# Side-chain changes in a minibinder for the ParE toxin

The target was the ParE toxin of the parDE type II toxin-antitoxin system from Opitutae.

Target sequence: MRIILRREAEIELIAAAQYYESIRPGLGAAFLNEAENAFGALVQFPAQWRVIQANVRRGLLRRFPYAFYYWEKIPREELEILSISHSKRHPLYWISRHES

Starting binder: QEEEEEEEEEEKDEKDKYYSYRVDYKGFFKFFKKFFKAIKKILQSENFEEELEKLIAFLLSEVGKESPPWFFFILFRFIKDFIKKKKKKKKKQ

Folding the sequences together gives this model.
């Protein structure tokens, strides 16, 4: 099982890390480390988070108020991270990314 | 045959030390954790110009490799914003 980051999700990860680093030196790297650990856990337990729309699941970071959205690309055995954003953002803001 | 495969993998790992994030998600996080740790060093240094020069030189050496140009545009804009913020803080003190 491989983890693939959608380009929009990469940009969102960088933007979140930039925001947290601007609050406190070192906090950007801490955010990225937690996101990496959360995505790595999906390799072991890809279905641990509930489906919210079609076959897309919504996961939450523990120490940062951020939600990530992912789906399993069968038969490729890939998990694609479509997006990551503040958990209060509209949960379907990423929907056009899934259609492409 | 296993030793040859390990040596080939080690060479790939060394090459990926200055990694294009397209290889896998771990490369993305390795690169950006390193980038933000360098930013931390710059933000905390009284003589930050040396650390900034090191970071800019690293990024310029990566331009034109596997990473797309928008990637570096974002990183340079980000560095600019942090430097602007640091200069404002010094000016007020």
């Amino acid at each position: 099982m491989r983890i693939i980051l959608r380009r929009e999700a990469e940009i969102e990860l960088i933007a979140a890390a930039q925001y947290y680093e601007s609050i406190r030196p070192g906090l950007g790297a801490a955010f990225l480390n937690e996101a990496e650990n959360a995505f790595g856990a999906l390799v072991q337990f890809p279905a641990q988070w509930r489906v919210i729309q079609a076959n897309v699941r919504r996961g939450l970071l523990r120490r940062f108020p951020y939600a990530f959205y992912y789906w399993e690309k069968i038969p490729r055995e890939e998990l694609e991270i479509l997006s990551i954003s503040h958990s209060k953002r509209h949960p379907l803001y990423w929907i056009s990314r899934h259609e492409s | 045959q296993e030793e040859e495969e390990e040596e080939e993998e080690e060479e790939k790992d060394e090459k990926d030390k200055y990694y294009s994030y397209r290889v896998d998600y771990k490369g993305f996080f390795k690169f950006f954790k390193k980038f933000f740790k360098a930013i931390k060093k710059i933000l905390q240094s009284e003589n930050f110009e040396e650390e900034l020069e090191k970071l800019i030189a690293f990024l310029l050496s990566e331009v034109g490799k596997e990473s797309p140009p928008w990637f570096f545009f974002i990183l340079f804009r980000f560095i600019k914003d942090f430097i602007k913020k640091k200069k404002k803080k010094k000016k007020k003190q």

All structures and binding outcomes here were predicted from modeled complexes, not measured.

## F29→M

Compared with the starting design, the initial running best, F29→M in the binder gave much looser predicted binding. On binder helix 1, F29 had packed against target L13, L32, A35, E36 and F39. With methionine, no reliable pose emerged, suggesting that a flexible chain could not replace the broad, rigid ring.

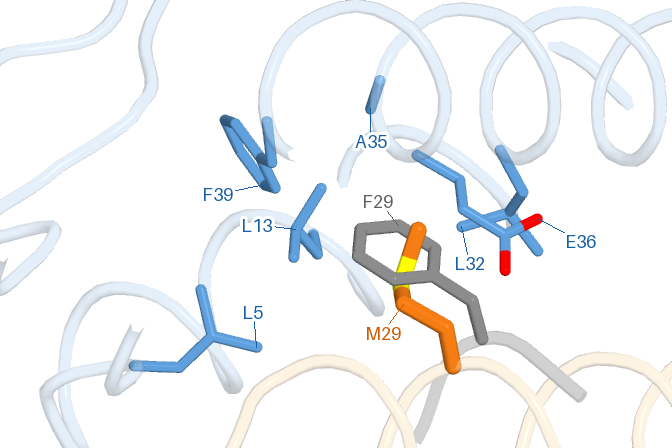
F29→M near target L13, L32 and F39, with the old side chain gray, the new one orange and target residues blue. The close-ups each come from a single predicted structure, whose polar contacts are dashed; a bond that most other predictions lack is treated as absent in the text.

## F29→V and F32→I

Placed in the running best, F29→V and F32→I appeared strongly unfavorable to predicted binding. Binder F32, a helical turn from F29, had rested on target I14. Both replacements were smaller and branched, and the model could not place the binder with confidence.

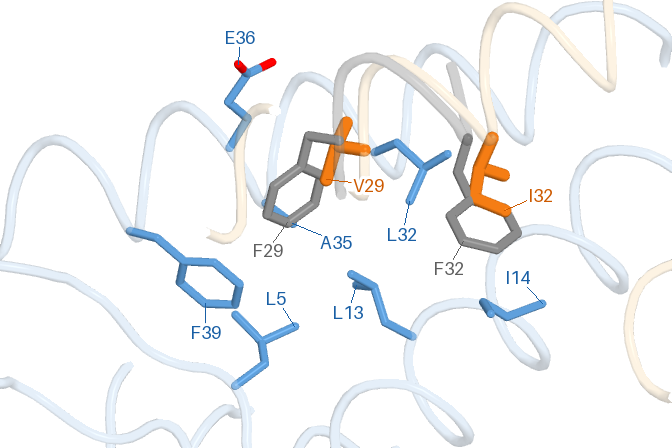
F29→V and F32→I near target L13, I14, L32 and F39.

## Y25→L, F29→L and K40→M

When Y25→L, F29→L and K40→M were modeled, the complex was greatly destabilized. Binder Y25 had covered target I3, L5, F39 and G40, while K40, farther along helix 1, lay against target P25 and G26. No dependable pose remained, and losing F29 might alone have been enough.

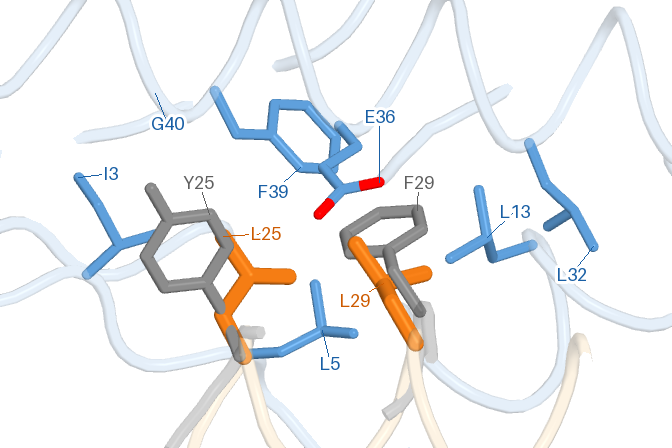
Y25→L and F29→L near target I3, L5, L13 and F39.

## K40→M, Q44→E and F82→L

K40→M, Q44→E and F82→L loosened predicted binding. Binder M40 moved from the target's P25–G26 loop to E21, and E44 lost its contact with target P25. On helix 3, F82 had covered target Q18, E21 and S22, but leucine only grazed E21. The whole binder shifted, obscuring each change's share.

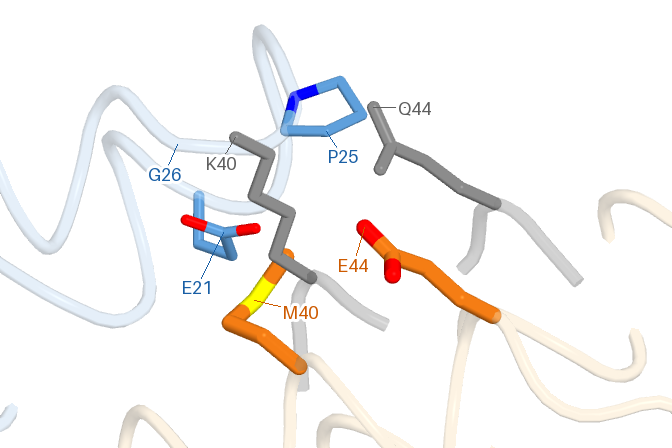
K40→M and Q44→E near target E21, P25 and G26.

## F28→L, F78→L and F82→M

F28→L, F78→L and F82→M together proved highly unfavorable in the model. Binder F28, on helix 1, had packed against target L5, E10, L13 and I14, and both helix 3 rings had touched target Q18. Removing the three rings left the pose uncertain, perhaps because too much packing surface disappeared.

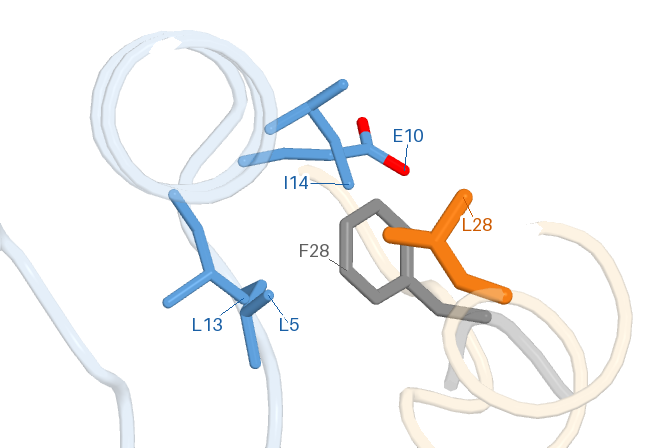
F28→L near target L5, E10, L13 and I14.

## F28→R and D81→E

Modeling F28→R with D81→E destabilized the complex. Binder R28 formed a salt bridge with target E10 but lost the ring's packing on L5, L13 and I14. On helix 3, E81 lost a faint contact with target Q18, and the pose shifted. The charge pair probably could not repay the lost hydrophobic contact.

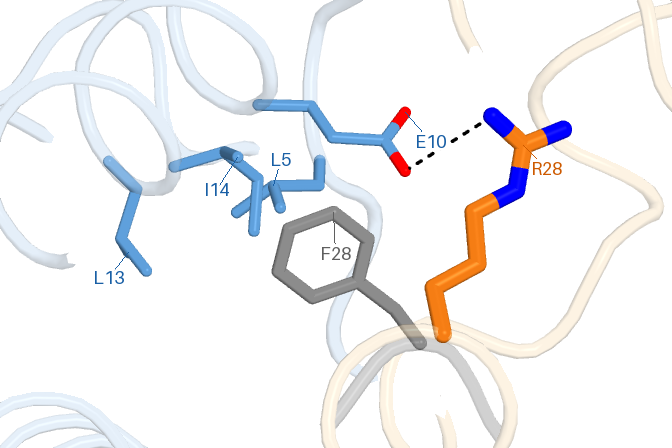
F28→R near target L5, E10, L13 and I14.

## F29→R

F29→R produced far looser predicted binding than the running best, which was still the starting design. No trustworthy pose was found. Burying a charge against target L13, L32 and F39 would likely be costly, even with the acidic E36 nearby.

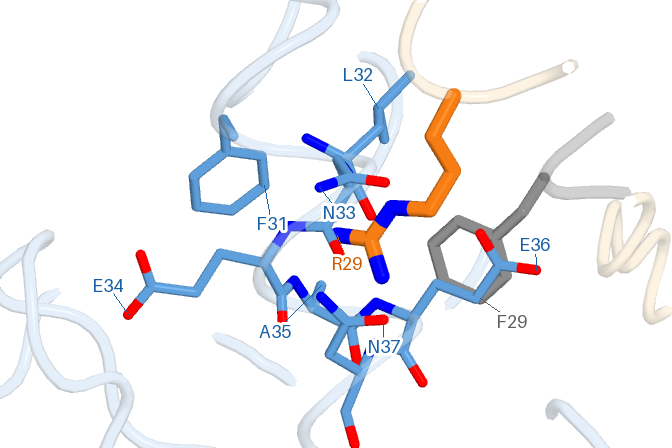
F29→R, with the variant laid onto the earlier design's pose, near target L32, A35 and E36.

## L43→M and F71→V

L43→M and F71→V were favorable to predicted binding, and this variant became the running best. On helix 1, methionine packed on target P25 as leucine had, while binder position 71, on helix 3, made no lasting target contact before or after. Binder K33 gained target L32, and F82 lost target E21 and S22. These contacts did not explain the gain.

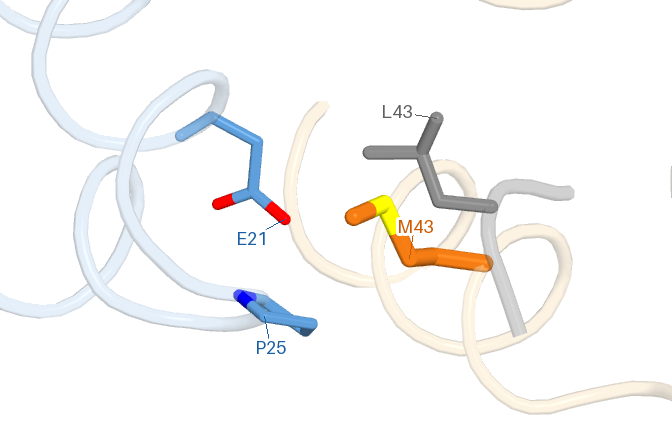
L43→M near target E21 and P25.

## K12→D, F36→M and F78→S

With K12→D, F36→M and F78→S, the modeled complex was destabilized. On binder helix 1, M36 kept target A17, E21 and L32 but lost Q18 and A29. Binder S78 hydrogen-bonded to target Q18, and loop position 12 had no steady contact either way. Thinner packing may have outweighed the new bond.

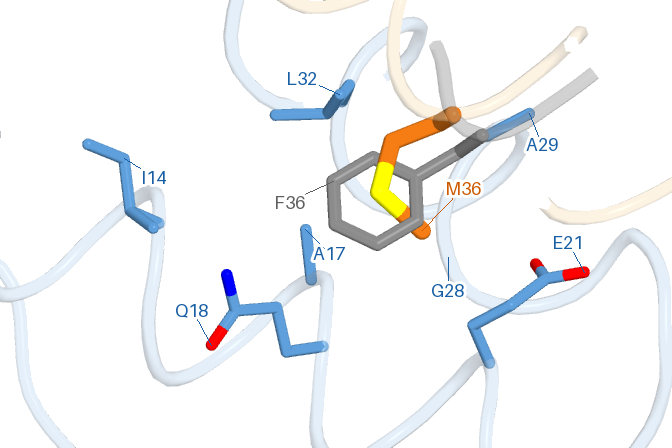
F36→M near target A17, Q18, E21, A29 and L32.

## F29→I and K40→S

F29→I and K40→S sharply weakened predicted binding. Binder I29 still touched target L13, L32 and E36 but no longer reached A35 or F39, while S40 only brushed target E21 and P25. Isoleucine apparently filled just part of the ring's space.

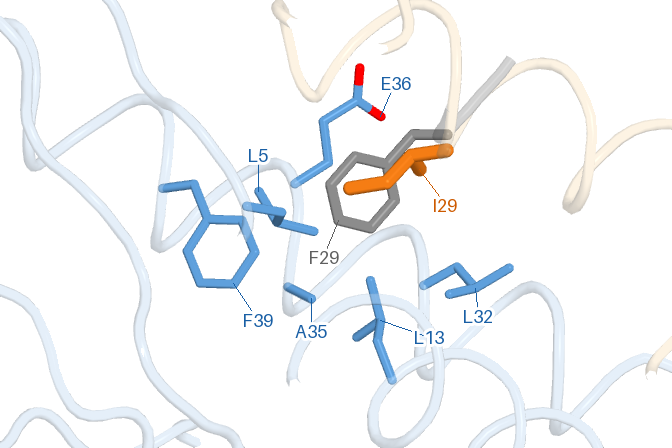
F29→I near target L13, L32, A35 and F39.

## R22→Y

R22→Y appeared favorable to predicted binding and was carried forward. This binder loop arginine had no steady target contact, and in the starting design it had lain near the like-charged target R7. Tyrosine packed on target E10, and binder S20 gained a hydrogen bond to that same glutamate. Either the added contact or the removed charge could have helped.

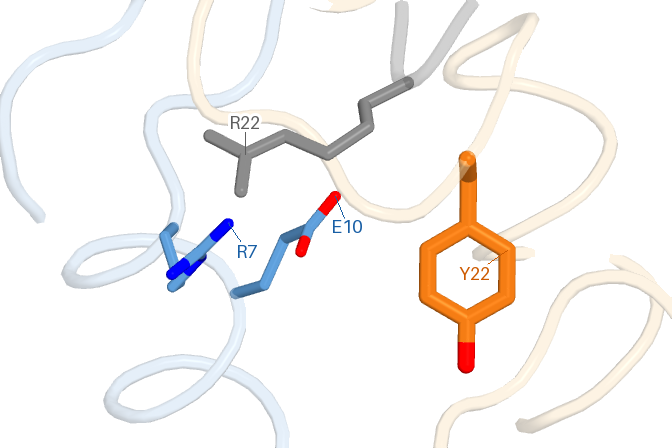
R22→Y near target R7 and E10.

## Y21→G and F36→Y

When Y21→G and F36→Y were modeled, the complex lost much of its stability. Glycine gave up the binder loop's packing on target R7. Binder Y36 hydrogen-bonded to the backbone of target Q18 but lost G28 and A29. A floppier loop or an awkwardly placed hydroxyl might have been responsible.

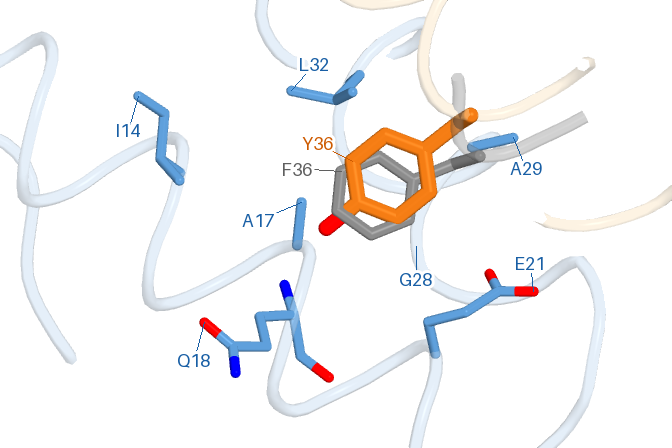
F36→Y near target A17, Q18, E21, A29 and L32.

## K40→N

K40→N gave looser predicted binding than the running best. Asparagine packed on target P25 and G26 just as lysine had, so the contacts left the loss unexplained.

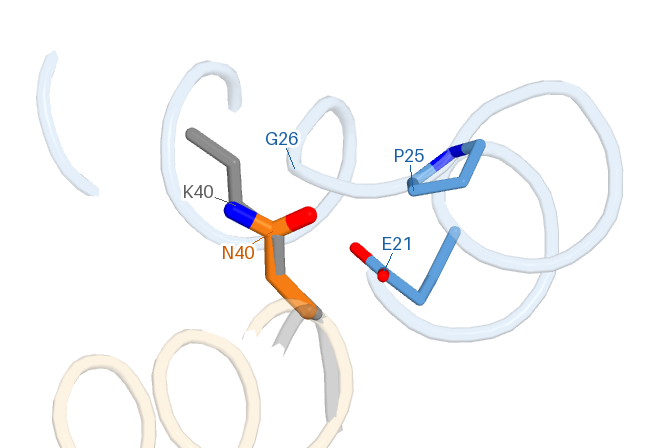
K40→N near target E21, P25 and G26.

## E8→N, K12→D and F78→I

E8→N, K12→D and F78→I favored binding in the model, and all three entered the running best. Neither binder loop position held a target contact, and I78 kept target Q18 while releasing E21. Binder K37, Q44 and W70 gained packing on target A29, P25 and R7, respectively, while the loop at binder positions 20–22 lost its hold on target R7 and E10. No single change could be credited.

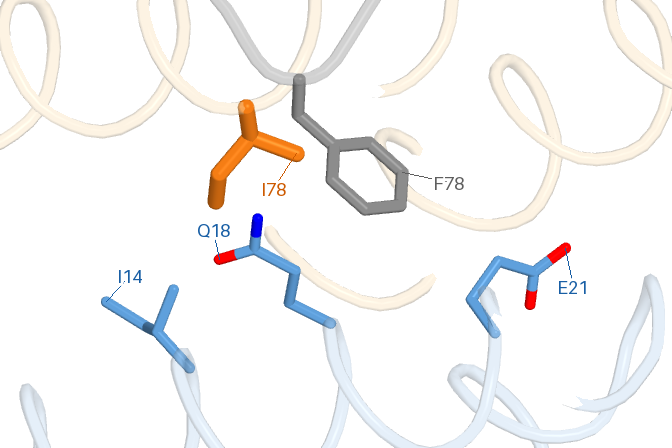
F78→I near target I14, Q18 and E21.

## F29→M and F36→Y

Modeling F29→M with F36→Y severely destabilized the complex and left no convincing pose. Both binder rings had packed on target L32, with F36 also covering A17, Q18 and E21. Since F29→M had been so damaging alone, this said little about tyrosine.

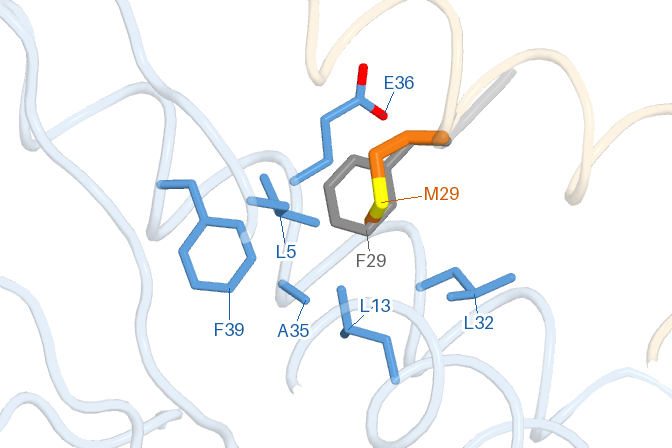
F29→M near target L13, L32, A35 and F39.

## Y25→W and K40→S

Y25→W and K40→S gave predicted binding about equal to the running best and were not kept. Binder W25 retained the tyrosine's contacts and added target E36. Binder S40 packed on target P25 and hydrogen-bonded to E21 and the G26 backbone, which perhaps made up for its shorter chain.

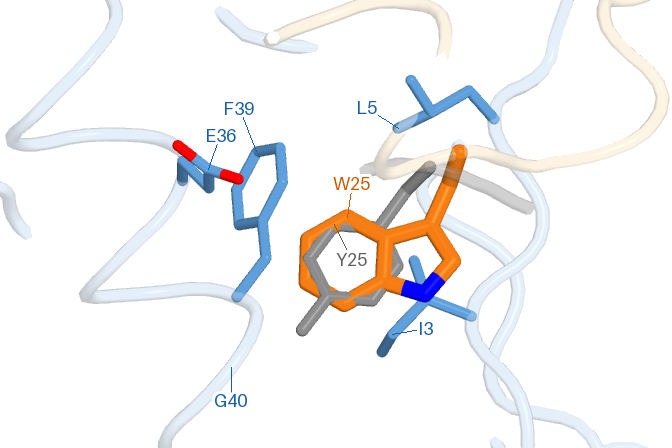
Y25→W near target I3, L5, E36 and F39.

## K33→E

K33→E seemed inconsequential for predicted binding and was not adopted. On helix 1, glutamate still packed on target L32 and N33, but lost the hydrogen bond to N33 and traded a salt bridge with target E36 for a like-charge approach. Either those polar contacts mattered little, or new hydrogen bonds from binder Y19 and S20 compensated.

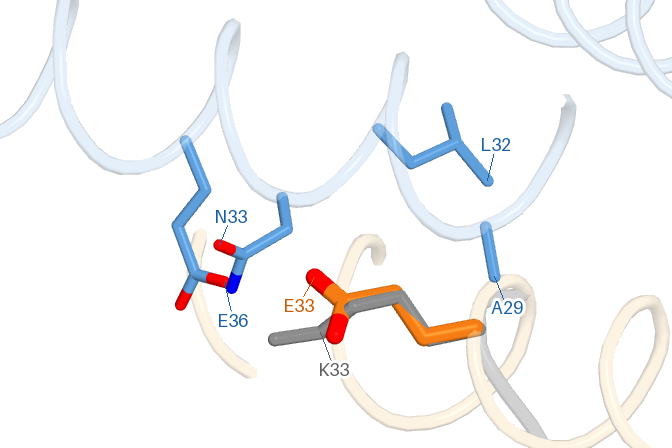
K33→E near target L32, N33 and E36.

## Y25→W

When Y25→W was modeled alone, the complex was essentially unaffected, and the running best stood. Tryptophan again covered target I3, L5, F39 and G40 and reached E36. The site evidently accepted a larger ring without rewarding it.

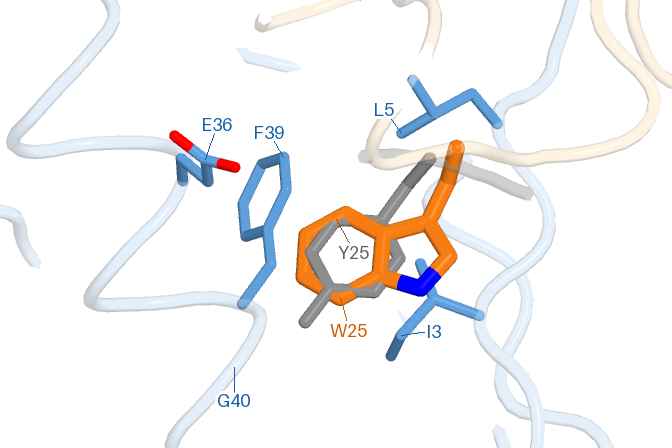
Y25→W near target I3, L5, E36, F39 and G40.

## The overall best design

The best design carried E8→N, K12→D, R22→Y, L43→M, F71→V and F78→I. It was predicted to bind far better than the start, with a confidently modeled interface.

Final binder: QEEEEEENEEEDDEKDKYYSYYVDYKGFFKFFKKFFKAIKKIMQSENFEEELEKLIAFLLSEVGKESPPWVFFILFRIIKDFIKKKKKKKKKQ

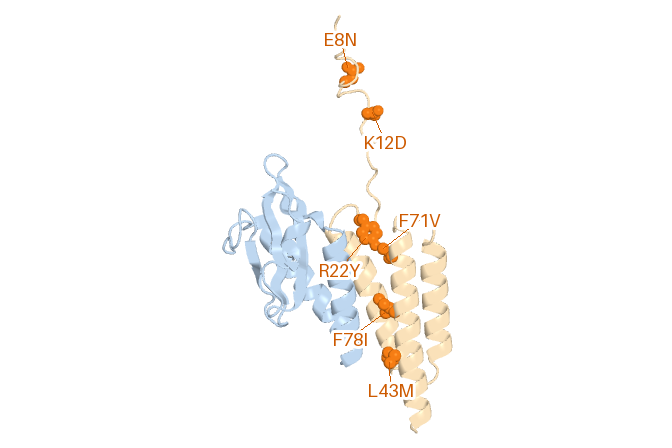
The whole final complex, with the target pale blue, the binder pale orange and side chains differing from the start as orange spheres.

## What this target wants from a binder

The predictions favored a row of aromatic side chains on binder helix 1. Phenylalanine at 29, against target L13, L32 and F39, had the strongest support, since every variant replacing it fared far worse. Phenylalanine also looked preferable at 28 (target L5, L13, I14), 32 (target I14) and 36 (target A17, E21, L32), although these were only changed alongside other positions. Position 25, over target I3, L5 and F39, accepted tyrosine or tryptophan.

The edges were more forgiving in the models. Binder position 33 tolerated either charge, and position 40 accepted lysine or, alongside W25, serine, while asparagine was disfavored. Tyrosine was preferred to arginine at binder position 22. On helix 3, the best design placed W70 against target R7 and I11, and I78 and F82 against target Q18.

Above all, the predictions argued against shrinking the central rings or trading their hydrophobic packing for a charge or a hydrogen bond.